Nanobody design against a Coriobacteriaceae PTS EIIB type-3 domain-containing protein

Target sequence: MKWMLCCFAGMTTSILGAKLEEEARGRGLDVEVKVFPIAEAESAMDGMQAILLGPHVKYMAEELAKTAGDIPIYIIPPQDFGMMNTKKIVDAVLEAIG

Starting nanobody, numbered sequentially along the chain: QVQLQESGGGLVQAGGSLRLSCAASGGLSSLNMLAWFRQAPGKAREFAAGILNYDGSTDYEDSVKGRFTISRDNAKNTMYLQMNSLKPEDTAVYYCAATRVLDLSGLPTEKLYTYWGKGTQVTVSS

Co-folded model of the target and the binder:
């Protein structure tokens, strides 16, 4: 599976992405988390099974929902993002996918 | 493509009950937030009730708490609004809405909903 992650650029985003992949792997799931700037989300979303938005780019969810088609969008709660609660984030993304 | 169709609206006396249904012809289980909005004559459309499909968590506008119950049956691809103790001020066109966006605090946020029914009229007479 491929998941798009959009939040602030930099090491924090890459670290969260890697931790999400590690949590999924521990559950036996093959997940690649692809980090993009929010401005590239619409052009890069093809082939993704989910779009994960950090809390500070939540405002873009309305625009993305208009174009994402069948791709679910999960808005990461600020407390889960700040604590990197990858267990809760992976749980919610898997529920959003169905 | 998901298409939503409401049914169950009508005329009811104050104090009465109605159950609205919303059929999702493209399937309900892949829709993450489900909601009912309503629009009274001359007013903006407003949130009435919402449910997170995956865990059944709900949110309600204050004026309907304790009287309205939202639910869904993913096997029947249908969500419901049970409306009890109806008041004349509940008179409105009721719209079902859904989205693939999952925002755990976002149930009332109208702009997140991308699938909408055409609406069903509920009229509560005194």
């Amino acid at each position: 599976m491929k998941w798009m992650l959009c939040c602030f650029a930099g090491m924090t985003t890459s670290i969260l992405g890697a931790k999400l992949e590690e949590e999924a792997r521990g559950r036996g799931l093959d997940v690649e988390v692809k980090v993009f700037p929010i401005a590239e989300a619409e052009s890069a979303m093809d082939g993704m099974q989910a779009i994960l938005l950090g809390p500070h780019v939540k405002y873009m969810a309305e625009e993305l929902a208009k174009t994402a088609g069948d791709i679910p969008i999960y808005i990461i709660p600020p407390q889960d993002f700040g604590m990197m609660n990858t267990k809760k984030i992976v749980d919610a993304v898997l529920e959003a996918i169905g | 493509q998901v298409q939503l169709q409401e049914s169950g609206g009508g005329l009811v006396q104050a104090g009465g009950s109605l159950r609205l249904s919303c059929a999702a012809s493209g399937g309900l289980s892949s829709l993450n937030m489900l909601a009912w909005f309503r629009q009274a004559p001359g007013k903006a459309r407003e949130f009435a009730a919402g449910i997170l499909n995956y865990d059944g968590s709900t949110d309600y506008e204050d004026s309907v708490k304790g009287r309205f119950t939202i639910s869904r049956d993913n096997a029947k691809n249908t969500m419901y609004l049970q409306m009890n103790s109806l008041k004349p001020e509940d008179t409105a066109v009721y719209y079902c809405a859904a989205t693939r966006v999952l925002d755990l605090s976002g149930l009332p946020t109208e702009k997140l909903y991308t699938y909408w029914g055409k609406g069903t009229q509920v009229t509560v007479s005194s």

All structures and binding outcomes described here were computed rather than measured.

With Y54R and L102W in place, the nanobody was predicted to engage the target less well than the starting design, which remained the parent sequence. In CDR2, R54 added a salt bridge to the target's E95. In CDR3, W102 kept leucine's backbone hydrogen bonds to the target's I73 and I75 and its packing against Y74 and A96, and also reached E95. The binder's R100 and Y115 gained hydrogen bonds around the target's G69 and D70, while its N32 lost one to the A96 backbone. The added contacts did not account for the decline.

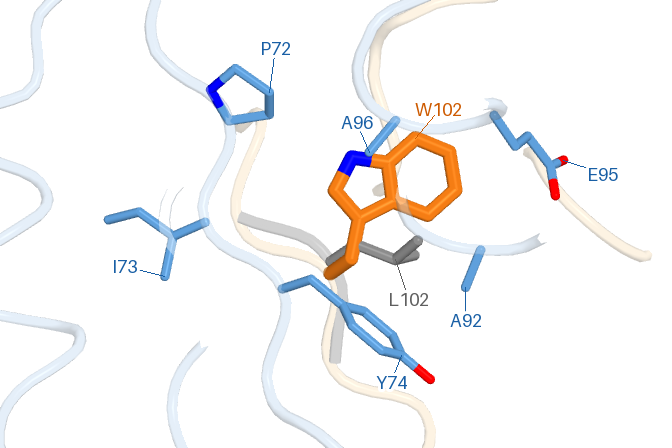
L102W, with the old side chain in gray, the new one in orange and target residues including Y74, E95 and A96 in blue. Here and below, any dashes link polar atoms that lie close in one sampled model; the text goes by what most predictions agree on, which may be fewer bonds.

When the binder took on D55S and L104V, its predicted engagement was enhanced, and this variant became the parent sequence. D55 in CDR2 had made no steady contact, whereas serine grazed the target's E95. In CDR3, L104 had brushed the target's Y74 and P77, and valine brushed only P77. Removing a negative charge near E95 may have eased repulsion, although neither edit was tested alone.

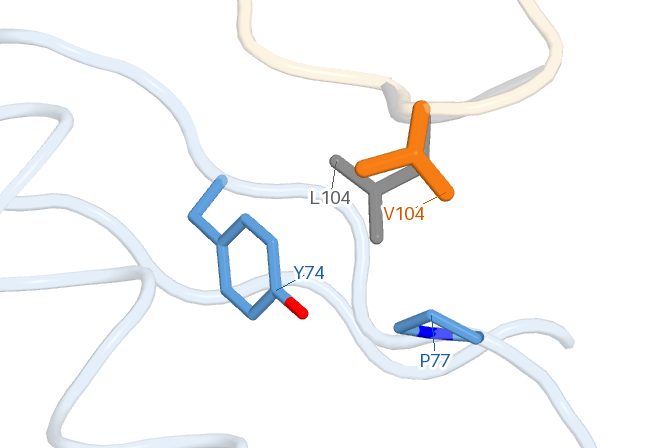
L104V beside the target's Y74 and P77.

N32D with Y115T gave a much worse predicted binder, with no reliable placement on the target. N32 in CDR1 had rested against the target's A96 and hydrogen-bonded to its backbone, while Y115 in CDR3 had only skimmed G69. Aspartate lacks asparagine's side-chain hydrogen-bond donor and brings a negative charge near the target's E95, either of which could have hurt.

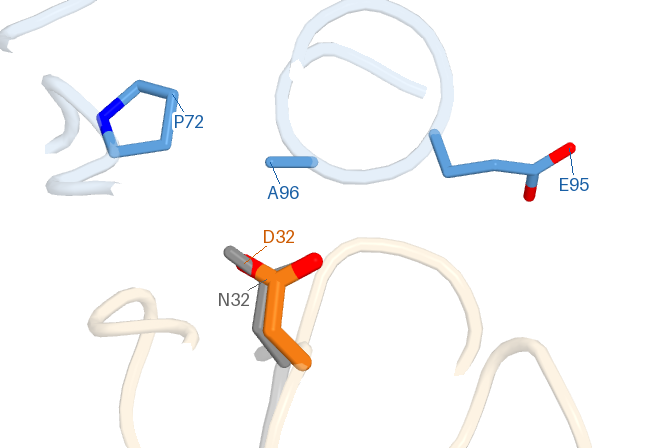
N32D near the target's P72, E95 and A96.

Our calculations indicated that S55A with L102P strongly disfavored complex formation, and no dependable pose emerged. S55 had made only a glancing contact, but L102 had paired its backbone with the target's strand at I73 and I75. Proline has no backbone NH to donate and fits poorly within a paired strand, making it the likelier cause.

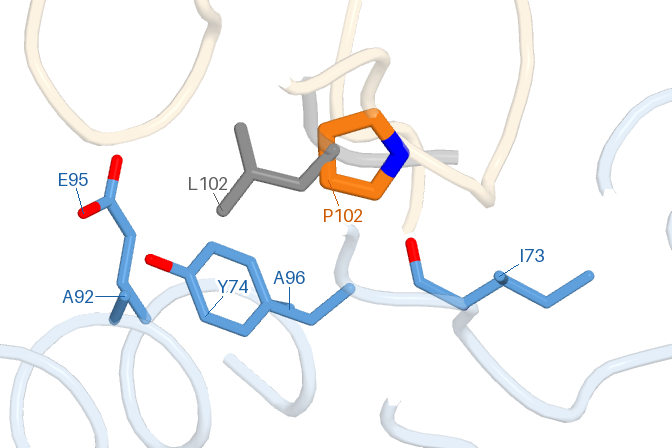
L102P laid onto the parent's pose, with the target's I73, Y74 and A96.

With Y54S and D103H in place, modelled engagement was far worse than for the parent sequence. Y54 had lain against the target's E95, and D103 in CDR3 had formed a salt bridge with K58 and packed against I75. Neither replacement held a steady contact. The binder shifted, and its R100 lost a salt bridge to the target's D70. Histidine cannot supply a negative charge for K58, which may have helped unseat the loop.

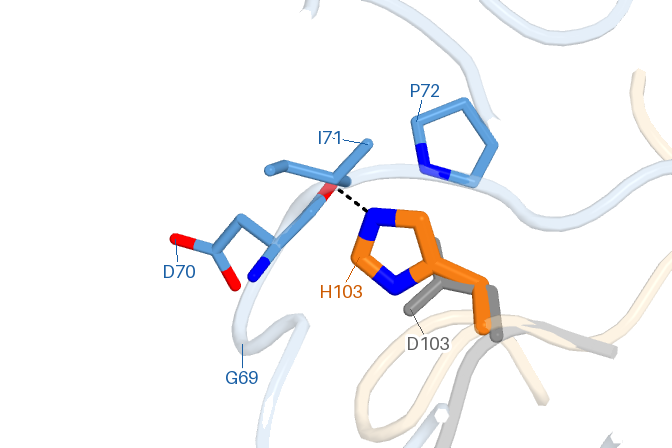
D103H with the old binder laid onto the new pose, near the target's G69, D70, I71 and P72.

On taking up L102M alone, the binder was expected to engage the target less well. Methionine preserved the backbone hydrogen bonds and the packing against the target's Y74, but lost the contact with A96. Leucine's branched tip probably filled the space between strand and helix better than a flexible, unbranched chain.

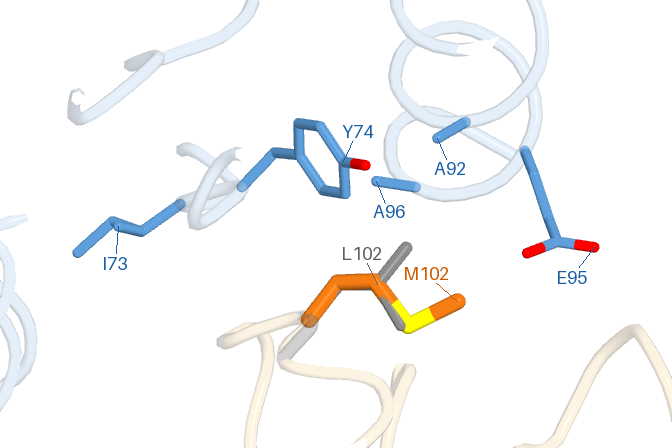
L102M among the target's I73, Y74, A92 and A96.

R100K with K111Y, both in CDR3, made a far poorer binder in the predictions. Lysine kept arginine's salt bridge to the target's D70 and its backbone hydrogen bond to I73, and added contacts with G69. K111 had packed against the target's E62, whereas tyrosine only grazed E62 and K58. Losing a positive charge beside E62 may have mattered, but the contacts hardly explained so large a drop.

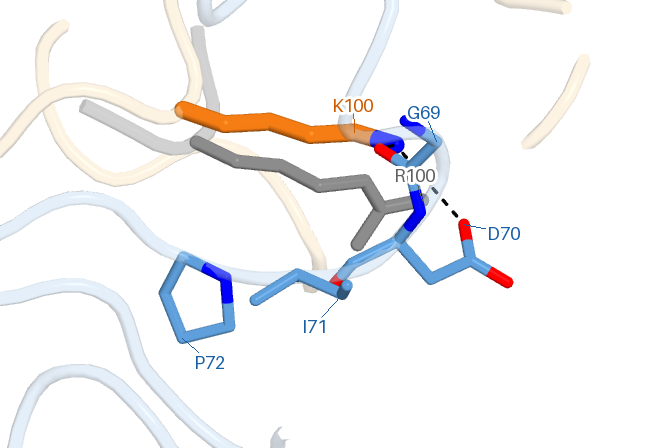
R100K beside the target's G69, D70 and P72.

The calculations showed D103P with S105R weighing heavily against complex formation, with no trustworthy pose. Proline removed the carboxylate that had paired with the target's K58 and constrained the CDR3 backbone. Arginine placed a positive charge where serine had lightly touched that same lysine. Together they probably turned attraction into repulsion.

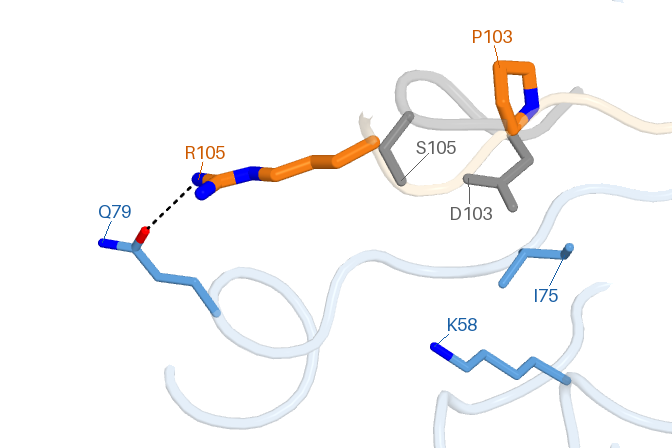
D103P and S105R near the target's K58, I75 and Q79.

With only D103W in place, predicted engagement fell far below that of the parent sequence, and the binder could not be placed with confidence. Aspartate had fitted against the target's I75 while pairing with K58. Tryptophan is bulky and uncharged, so lost attraction, crowding or both could have been responsible.

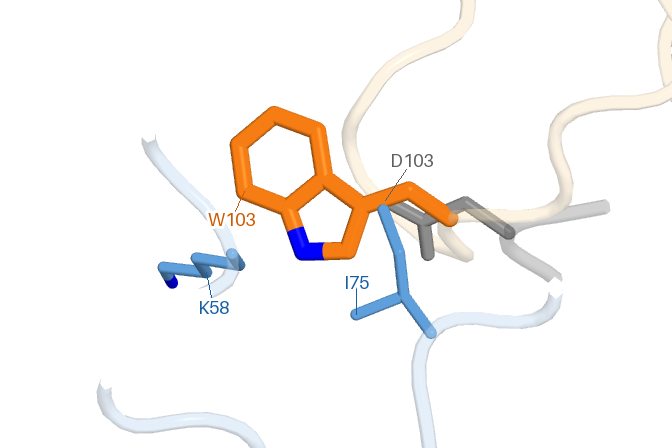
D103W beside the target's K58 and I75.

Once the binder took on Y54A, its computed engagement improved, and this variant became the parent sequence. Alanine packed against the target's E95 just as tyrosine had. The aromatic ring was evidently dispensable at this CDR2 position, although the contacts did not show why removing it helped.

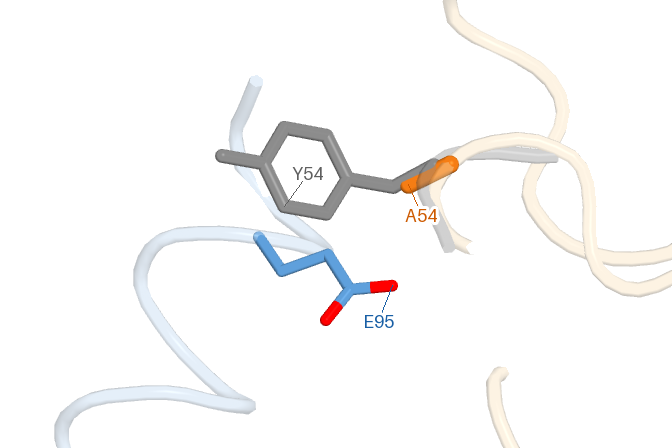
Y54A beside the target's E95.

R100Y yielded a much worse predicted binder. Tyrosine gave up arginine's salt bridge to the target's D70 and its backbone hydrogen bond to I73, and lay against Y74 in a shifted pose. The binder's N32, D103 and L112 also lost their respective interactions with the target's A96, K58 and A61. Arginine thus appeared to help hold the whole loop in register.

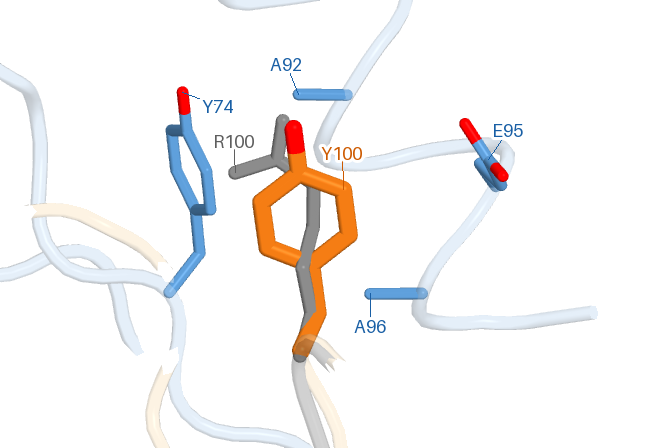
R100Y with the old binder laid onto the new pose, near the target's Y74, A92, E95 and A96.

Our calculations indicated that V101L strongly disfavored the complex, leaving no credible pose. Valine had nestled against the target's I73 and I75, between two CDR3 residues that hydrogen-bonded to that strand. Leucine is longer and lacks the β-branching that favors an extended backbone, so it may have crowded the site or weakened the pairing.

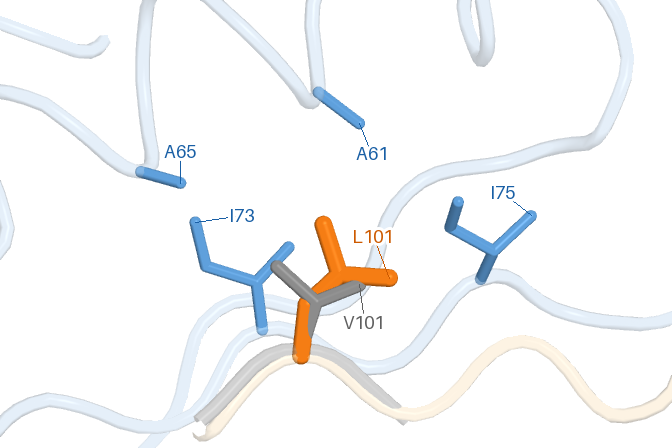
V101L among the target's A61, A65, I73 and I75.

With S105N and T109E in place in CDR3, the target was predicted to be engaged better, and this variant became the parent sequence. T109 had made no steady contact, but glutamate formed a salt bridge with the target's K58, joining the binder's D103 there. N105 gave up serine's faint touch on K58, and the binder's L112 stopped packing against the target's A61. The second salt bridge was a plausible source of the gain, though the edits were not separated.

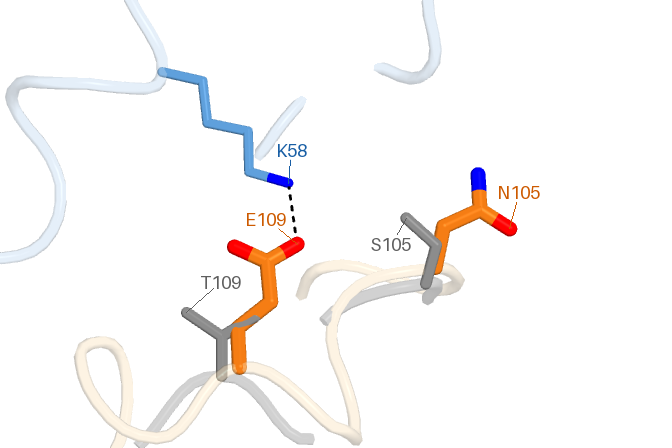
T109E and S105N near the target's K58.

When the binder took on N32Y and S55A, its expected engagement was impaired. Y32 still packed against the target's A96 and hydrogen-bonded to its backbone, and it also reached P72. A55 grazed E95 as serine had. The binder's L102 lost its contact with A96, suggesting that the larger ring disturbed the neighboring packing.

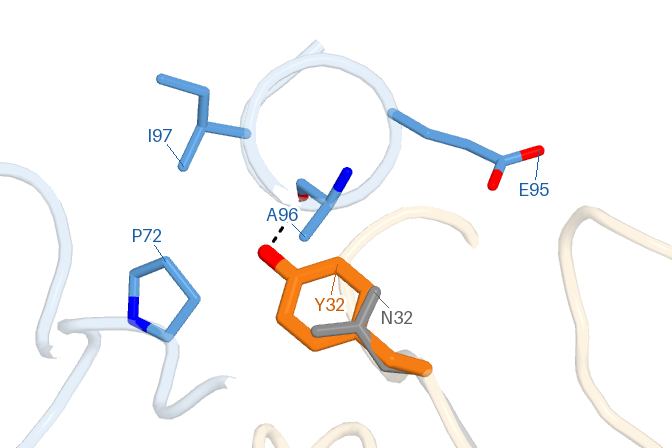
N32Y among the target's P72, E95, A96 and I97.

L102M with E109D produced a worse binder by prediction. Methionine again kept the strand pairing but missed the target's A96. D109 retained the negative charge but lost the salt bridge to K58, probably because aspartate is one carbon shorter. Since L102M had already fared worse alone, the cost of E109D remained uncertain.

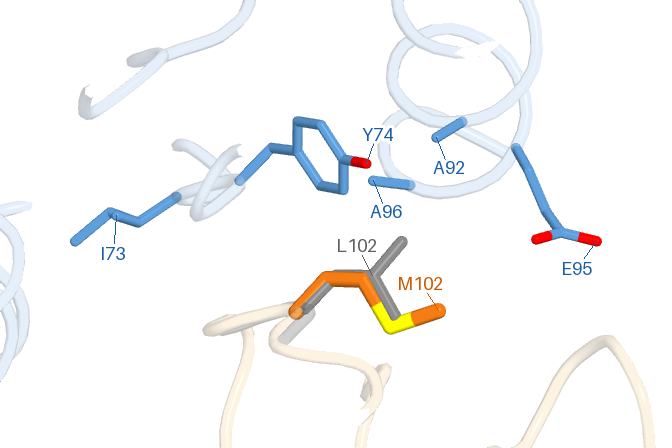
L102M beside the target's Y74, A92 and A96.

According to the calculations, S55Y with L102V disfavored complex formation. Y55 made fuller contact with the target's E95 than serine had. V102 kept the backbone hydrogen bonds and the packing against Y74, but no longer reached A96. As with methionine, the decline coincided with losing that helix contact, though the tyrosine could also have contributed.

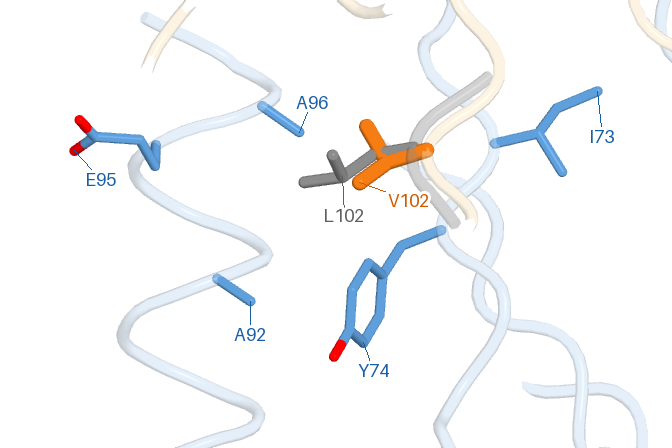
L102V beside the target's I73, Y74 and A96.

With L102F and E109K in place, modelled engagement was far worse than for the parent sequence. Phenylalanine preserved the strand pairing and the contact with the target's Y74, but packed against A92 instead of A96. K109 made no steady contact, and both salt bridges to the target's K58 disappeared, as did the hydrogen bond from the binder's N32 to A96. Charge reversal near K58 and a poorly fitting ring may both have played a part.

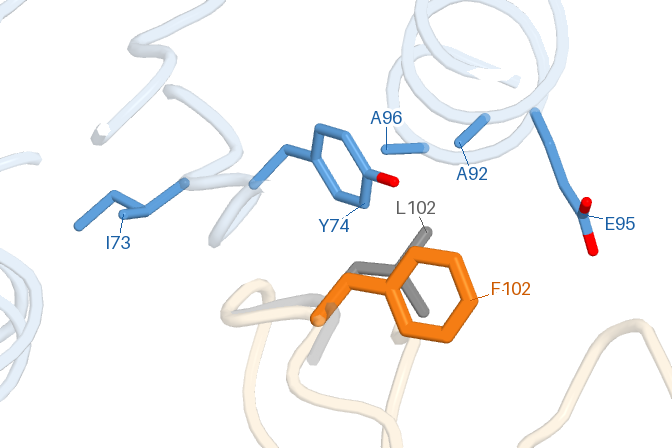
L102F among the target's Y74, A92, E95 and A96.

When the binder took on L102F and D103R, its predicted engagement was severely impaired, and no convincing pose was found. Phenylalanine added bulk where leucine had fitted against the target's Y74 and A96. Arginine replaced an acidic partner of K58 with a like charge, which probably repelled it.

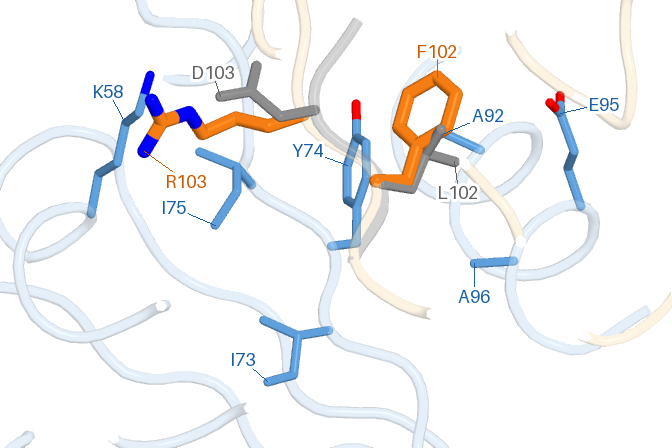
L102F and D103R laid onto the parent's pose, with the target's K58, Y74, I75 and A96.

The best design carried Y54A, D55S, L104V, S105N and T109E. It was predicted to bind far better than the starting nanobody, with a confidently modelled interface.

Final sequence: QVQLQESGGGLVQAGGSLRLSCAASGGLSSLNMLAWFRQAPGKAREFAAGILNASGSTDYEDSVKGRFTISRDNAKNTMYLQMNSLKPEDTAVYYCAATRVLDVNGLPEEKLYTYWGKGTQVTVSS

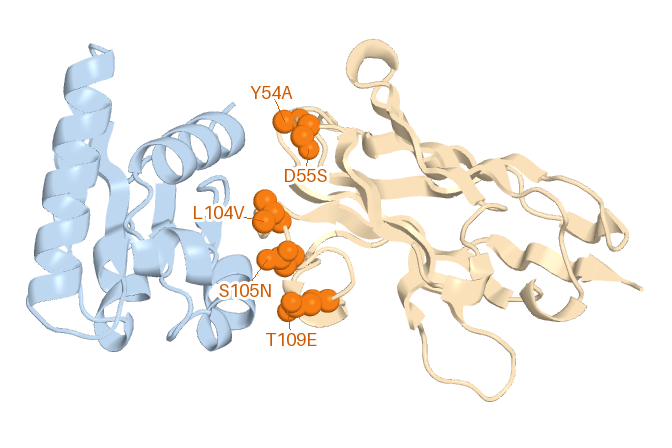
The final complex, with the target in pale blue, the binder in pale orange and side chains that differ from the start as orange spheres.

Overall, the predictions favored a CDR3 that paired its backbone with the target's strand at I73 and I75. Along that stretch they preferred arginine at binder position 100 for the target's D70, a compact valine at 101 against I73 and I75, and leucine at 102 spanning Y74 and A96. The target's K58 was best served by aspartate at binder position 103 and a longer glutamate at 109. At the edges, the best design kept N32 against the target's A96, K111 against E62 and T114 against A65, with small, uncharged residues at 54 and 55 near E95.

The predictions argued against tyrosine at binder position 100, leucine at 101, methionine at 102 and tryptophan at 103. On less direct evidence from paired edits, they also discouraged proline or aromatic rings at 102, any other loss of the acid at 103, positive charges facing the target's K58 and replacement of N32.